The binder covers a largely helical surface of a DUF2383 domain-containing protein from Eubacteriales, where methionines and other nonpolar side chains lie among charged and polar ones. It is a 65-residue minibinder that lays two helices across this surface.

Target sequence: MMTQDIELLNQIHQNADMGRDSIRHIIQLSNDSQFLHALNSQLDEYEEAYDESGRLLRAQGVQAEDASPVAKAMSRVTSTMKSLVNPSTSKLAEMMIQGNTMGVTELKKQLNAYHGSNPAIVSLAKRQLNMEEKNIEEMKKYL

Starting binder: SRRREYQRKWALFLLPFIFQVTADAPDDEIRAIANAFIDALAELGFAEDDLQEARDVTDAYLARR

A model of the two together, with the target as the first chain:
Amino acid sequence: MMTQDIELLNQIHQNADMGRDSIRHIIQLSNDSQFLHALNSQLDEYEEAYDESGRLLRAQGVQAEDASPVAKAMSRVTSTMKSLVNPSTSKLAEMMIQGNTMGVTELKKQLNAYHGSNPAIVSLAKRQLNMEEKNIEEMKKYL
Amino acid sequence: SRRREYQRKWALFLLPFIFQVTADAPDDEIRAIANAFIDALAELGFAEDDLQEARDVTDAYLARR
């Protein structure tokens, strides 16, 4: 029970961490003000999910599994790529959709495997899924 | 572990992204960027088997260009 709670919370937290870091990278590659406005709104949502899942992990006496090395590694090459490329808004939206879909897939699998009964964690997982699916639909408008 | 597999999936997603956005760059520049990404993963504690997979993906991509 408690192990399943921590596993689901960590999946929520990792999804939110990857989502916010991915948006920060995409923002650096875009000059489209309307697209940037949408990205900043989504960033706020991922920051809130990151903070909430972190609080719940700490309430369980567990240090959150933070900071994917993948996102940090990407940030180290982003400025070099920015000087070499000018990706379209459509390409950046495509990346957002593909990454969000991968995140949704992983979280859905973990929620389906969850047999615990903590309503706060289930509610947070469902809100994260709904947010990510809404954000995928928003990104499709920029394809 | 699930955490390691999660990290591997994201690394293998981001390499093709790098390839897509740098498609017009010379092969040497693409390899340098991909290697810098992989080196950063190594410094951040990424598993060696996963690093080698990322190198193999990079080699295969550049060979197909």

All structures here are computed, and every verdict on binding is a prediction, not a measurement. Mutations are always in the binder, and each mutant is built on the running best and compared with it.

Problem: What does W to K at position 10, in the first helix, do?

Solution: The modelled interaction gets stronger, and this mutant becomes the running best. Tryptophan lies against target M18, V70, G99 and M102. Lysine keeps the V70 contact and forms salt bridges with target D17 and D21, so either added charge or reduced bulk could be responsible.

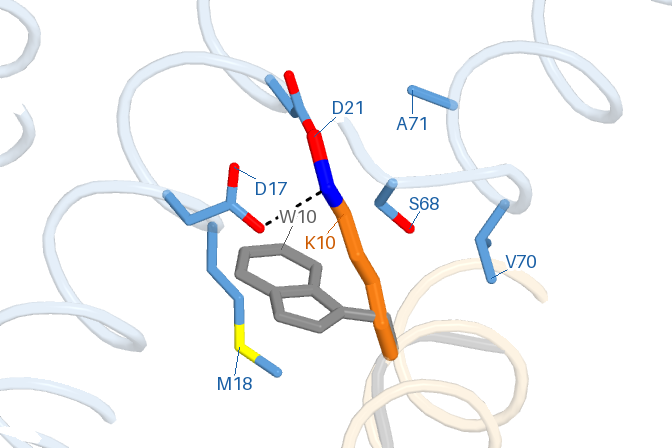
W (gray) to K (orange) at position 10, with target D17, D21 and V70 in blue. Dashes in these pictures mark polar contacts in a single prediction; the text goes by what most predictions agree on, which may be fewer bonds.

Problem: How do I to T at position 18 and A to E at position 40 fare together?

Solution: The calculation disfavors them. The smaller, more polar threonine keeps target M81 but loses M74. Glutamate, on the second helix, adds a salt bridge to target R76, which does not rescue the pair.

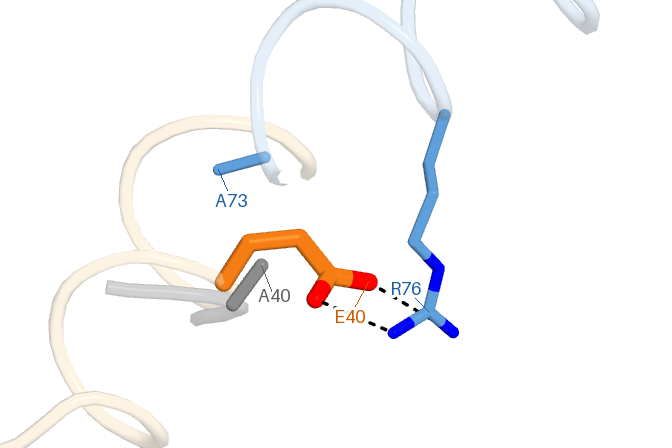
A to E at position 40, beside target A73 and R76.

Problem: What follows from K to A at position 10?

Solution: The prediction hardly moves, and K10 stays. Alanine touches only target V70, giving up both salt bridges. The earlier gain therefore probably owes more to removing tryptophan than to adding charge.

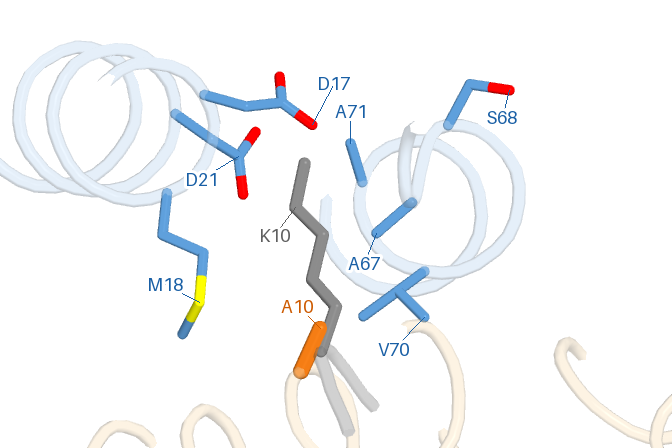
K to A at position 10, near target D17, D21 and V70.

Problem: What about K to Y at position 10 with I to W at position 18?

Solution: The predicted effect is strongly negative. Tyrosine takes up the original tryptophan's contacts, binder W18 meets target M74, V77 and M95, and the binder shifts. Large rings may disturb its seating, though neither mutation is tested alone.

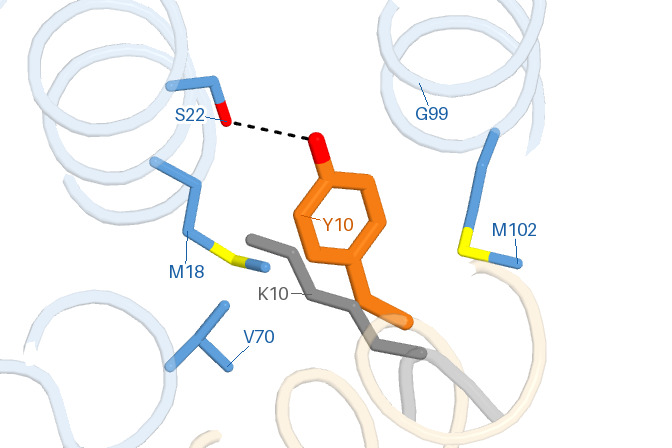
K to Y at position 10, among target M18, S22, V70 and M102.

Problem: How does the interface respond to F to Y at position 13 plus F to I at position 17?

Solution: The modelled interaction gets weaker. Tyrosine gains contact with target M18, G99 and M102, but isoleucine retains only target M95, losing H25, I26, L29 and M74.

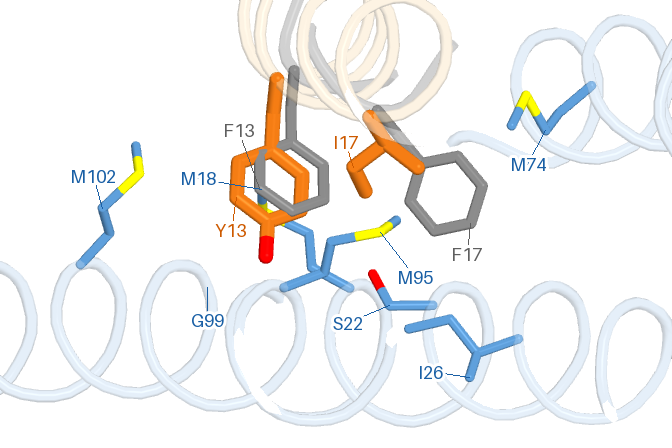
F to Y at position 13 and F to I at position 17, with target M18, M95 and M102.

Problem: What does F to R at position 17 do alone?

Solution: The predicted effect is neutral, and F17 stays. Arginine also contacts only target M95, but hydrogen-bonds to its backbone. That bond may offset the lost packing, or the previous setback may stem from position 13.

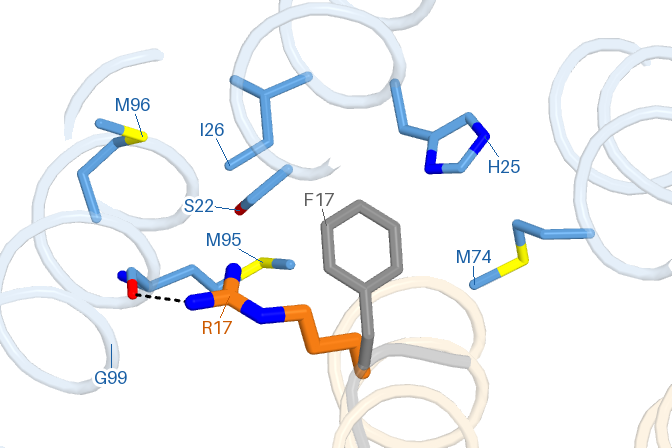
F to R at position 17, near target I26, M74 and M95.

Problem: What comes of V to L at position 21?

Solution: The calculation favors it, and L21 joins the running best. Leucine keeps target L29, M81 and M95 while exchanging V85 for P87 in a target loop. Its extra carbon plausibly fills this nonpolar patch better.

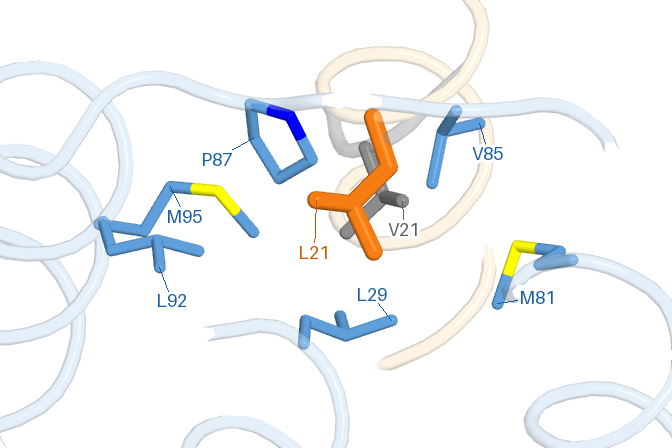
V to L at position 21, among target L29, M81, P87 and M95.

Problem: How does Q to L at position 20 compare?

Solution: The modelled interaction weakens. Both side chains touch target M95, and leucine adds K91, but it cannot make glutamine's hydrogen bond to target Q98. That polar link seems the more valuable.

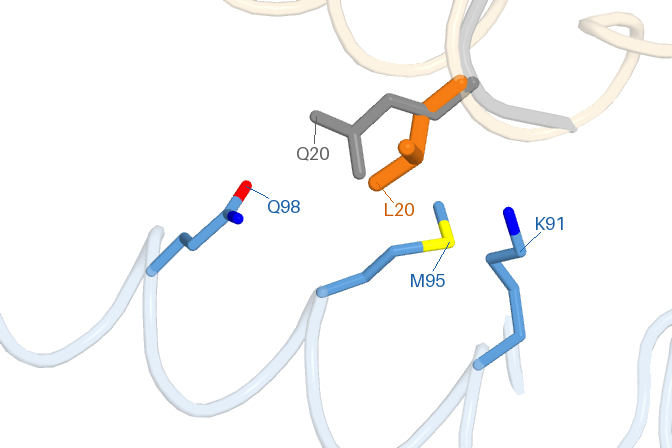
Q to L at position 20, beside target K91, M95 and Q98.

Problem: What happens with Q to I at position 7 and A to D at position 40?

Solution: The calculation heavily disfavors the pair. Isoleucine preserves contact with target A67, and aspartate adds a salt bridge to target R76, while binder L41 loses target A73. These contacts hardly explain so large a drop; aspartate's poor fit in helices may contribute.

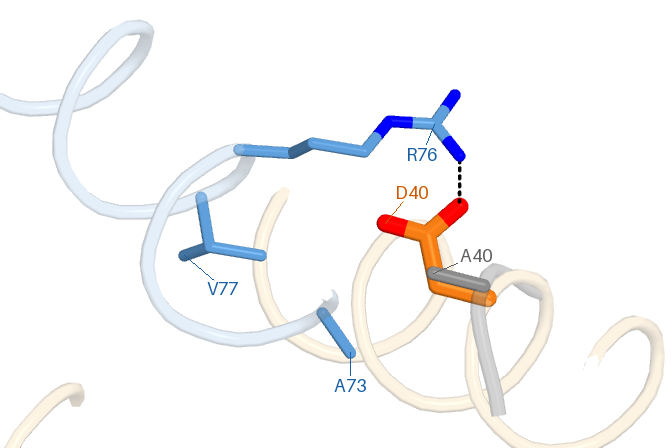
A to D at position 40, near target A73, R76 and V77.

Problem: Where do F to A at position 13 and L to F at position 21 lead?

Solution: The predicted effect is sharply negative. The mutant cannot be placed reliably, so its contacts are unknown. Alanine removes a ring that covers target M18, G99 and M102, and phenylalanine might crowd leucine's site.

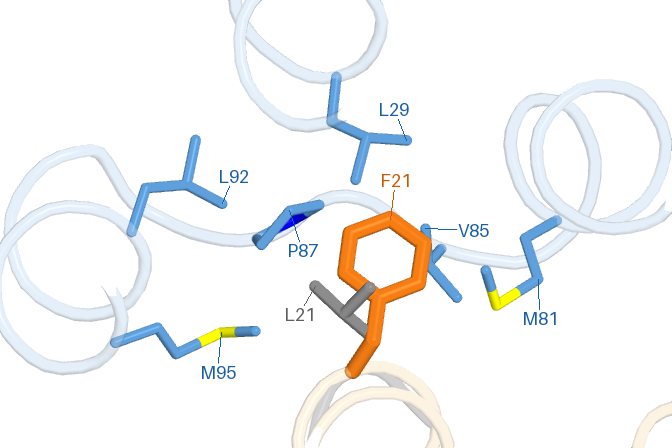
L to F at position 21, overlaid on the earlier pose with target L29, M81 and M95.

Problem: What is the effect of Y to I at position 6 with F to L at position 13?

Solution: The modelled interaction gets much weaker. Tyrosine hydrogen-bonds to target D17 and the Q14 backbone and touches M18, D66 and A67, whereas isoleucine merely rests against Q14. Leucine loses target G99. Either missing ring could matter.

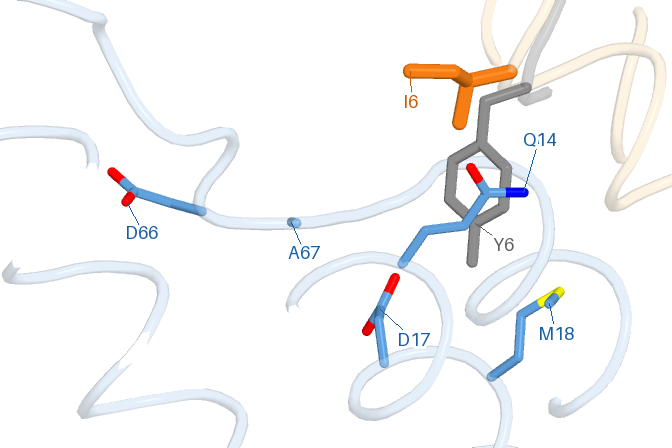
Y to I at position 6, with target Q14, D17 and M18.

Problem: How does L to I at position 41 turn out?

Solution: It is strongly disfavored by the calculation. Leucine sits against target V70 and A73, while isoleucine only grazes A73. The two are equal in size, so branching next to the backbone probably spoils the fit.

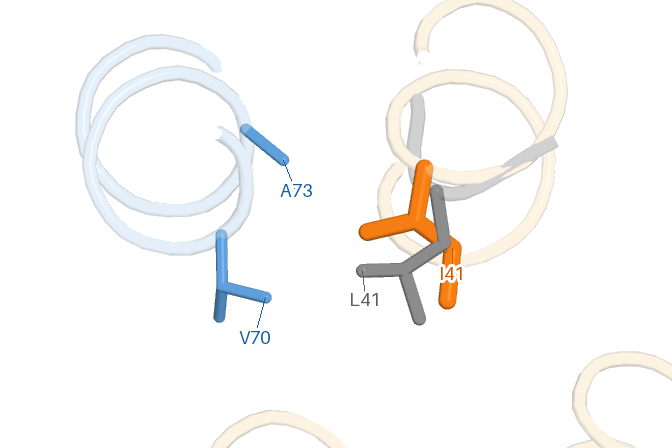
L to I at position 41, beside target V70 and A73.

Problem: What do A to E at position 36 and L to G at position 44 do together?

Solution: The modelled interaction gets much stronger, and both are carried forward. Where alanine just brushes target V77, glutamate lies along R76 and V77 and hydrogen-bonds to T80. Glycine gives up most of leucine's contact with target P69 and A73. The hydrogen bond is an appealing explanation, but the credit cannot be divided.

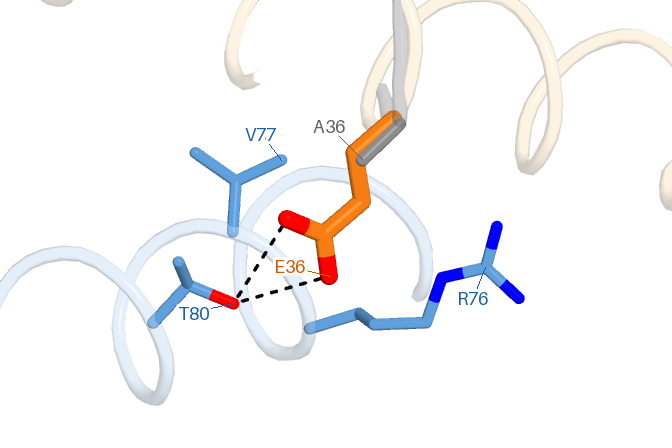
A to E at position 36, with target R76, V77 and T80.

Problem: What about L to R at position 21 with I to E at position 33?

Solution: The predicted effect is large and negative. Arginine loses target P87 and M95, though it gains T78 and a backbone hydrogen bond with V85. Glutamate stays against target M81. Placing charges on this nonpolar patch is probably costly, since they must shed water.

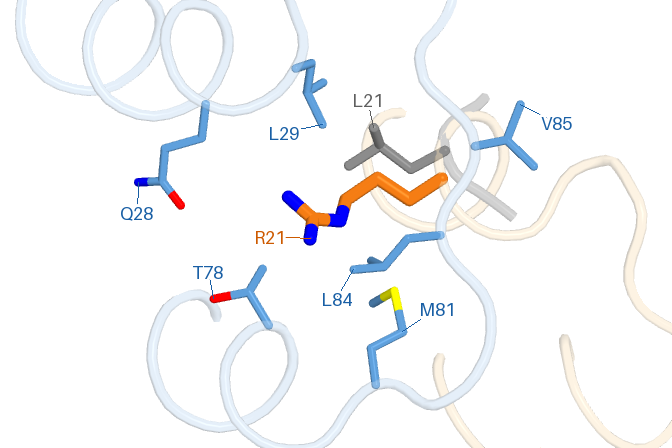
L to R at position 21, near target L29, T78, M81 and V85.

Problem: What results from R to Y at position 2?

Solution: The calculation has no clear preference, so R2 remains. Tyrosine leaves target E65 to hydrogen-bond with target N10 and Q14, apparently an even trade.

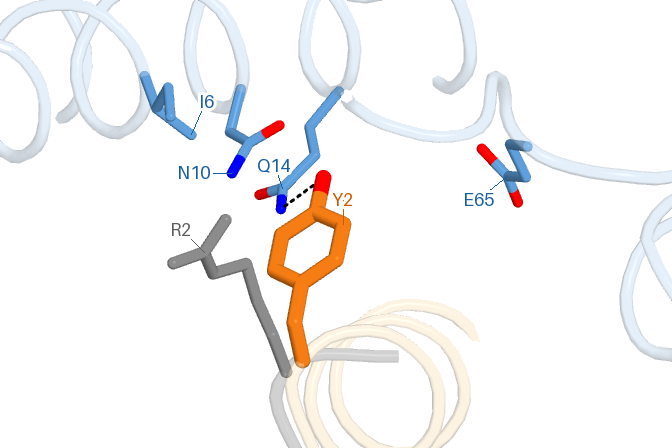
R to Y at position 2, with target N10, Q14 and E65.

Problem: How does L to M at position 14 fare?

Solution: The modelled interaction is about as strong as before, and L14 stays. Both side chains meet target M74, which seems to accept either nonpolar shape.

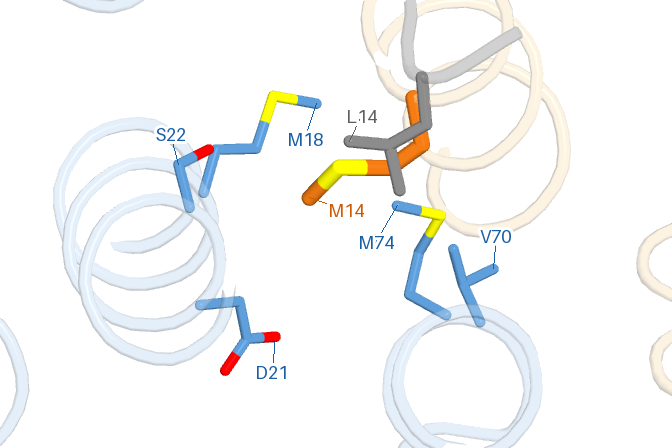
L to M at position 14, near target V70 and M74.

Problem: What follows from Y to R at position 6 with F to M at position 17?

Solution: The predicted effect is negative. Arginine forms a salt bridge with target E65 but loses tyrosine's hydrogen bonds and most of its packing. Methionine keeps the contact with target M95, so position 6 is the likelier cause.

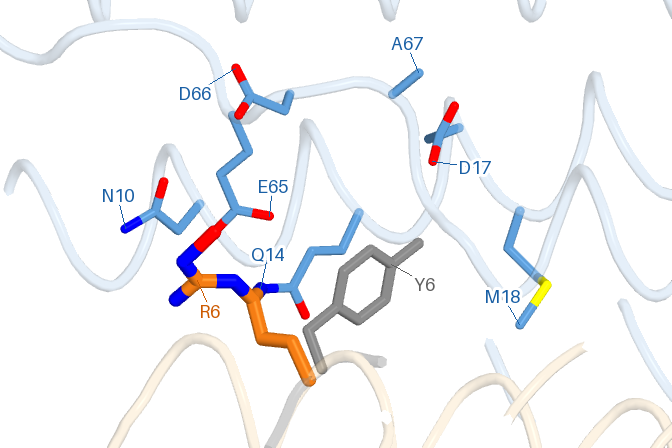
Y to R at position 6, among target Q14, D17 and E65.

Problem: What if F to M at position 17 comes with F to I at position 46?

Solution: The calculation favors this mutant, and both mutations are kept. Flexible methionine reaches target I26 as well as M95. Isoleucine, in a binder loop, only skims target P69 and V70, where phenylalanine rests on V70. Either change could supply the gain.

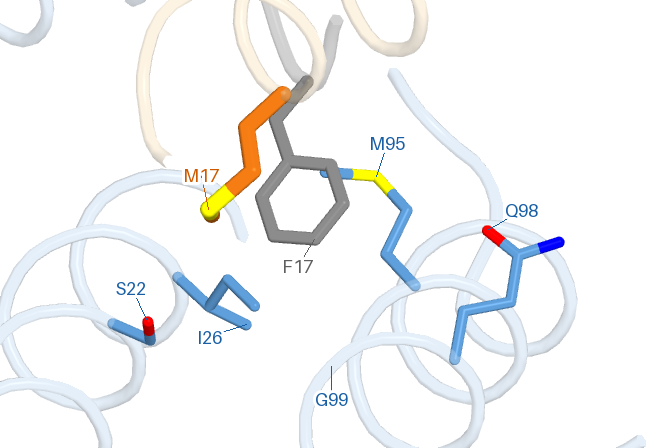
F to M at position 17, with target I26 and M95.

This last mutant is the best overall, with a modelled interaction much stronger than that of the starting binder. It carries K10, M17, L21, E36, G44 and I46.

Final binder: SRRREYQRKKALFLLPMIFQLTADAPDDEIRAIANEFIDALAEGGIAEDDLQEARDVTDAYLARR

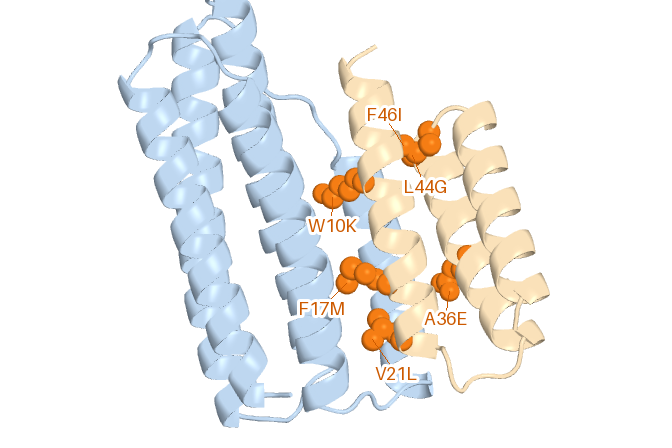
The final complex, with the target pale blue, the binder pale orange and the mutated side chains as orange spheres.

For this target, the predictions favor nonpolar side chains of moderate size over the methionine-rich surface, with well-placed hydrogen bonds around them. Single mutations support binder L21 near target M81 and M95, binder L41 against target V70 and A73, and binder Q20 bonded to target Q98. Binder position 10 suits lysine or alanine. Paired mutations suggest, less firmly, keeping binder Y6, F13, I18 and I33, and combining E36 with G44 and M17 with I46. Positions 2, 14 and 17 allow some variety.

The predictions argue against large rings at position 10, leucine at 20 and isoleucine at 41. On paired evidence, they also discourage charges at 21 and 33, phenylalanine at 21 and acids at 40. An added salt bridge is no guarantee of a stronger modelled interaction here, where shape appears to count for more.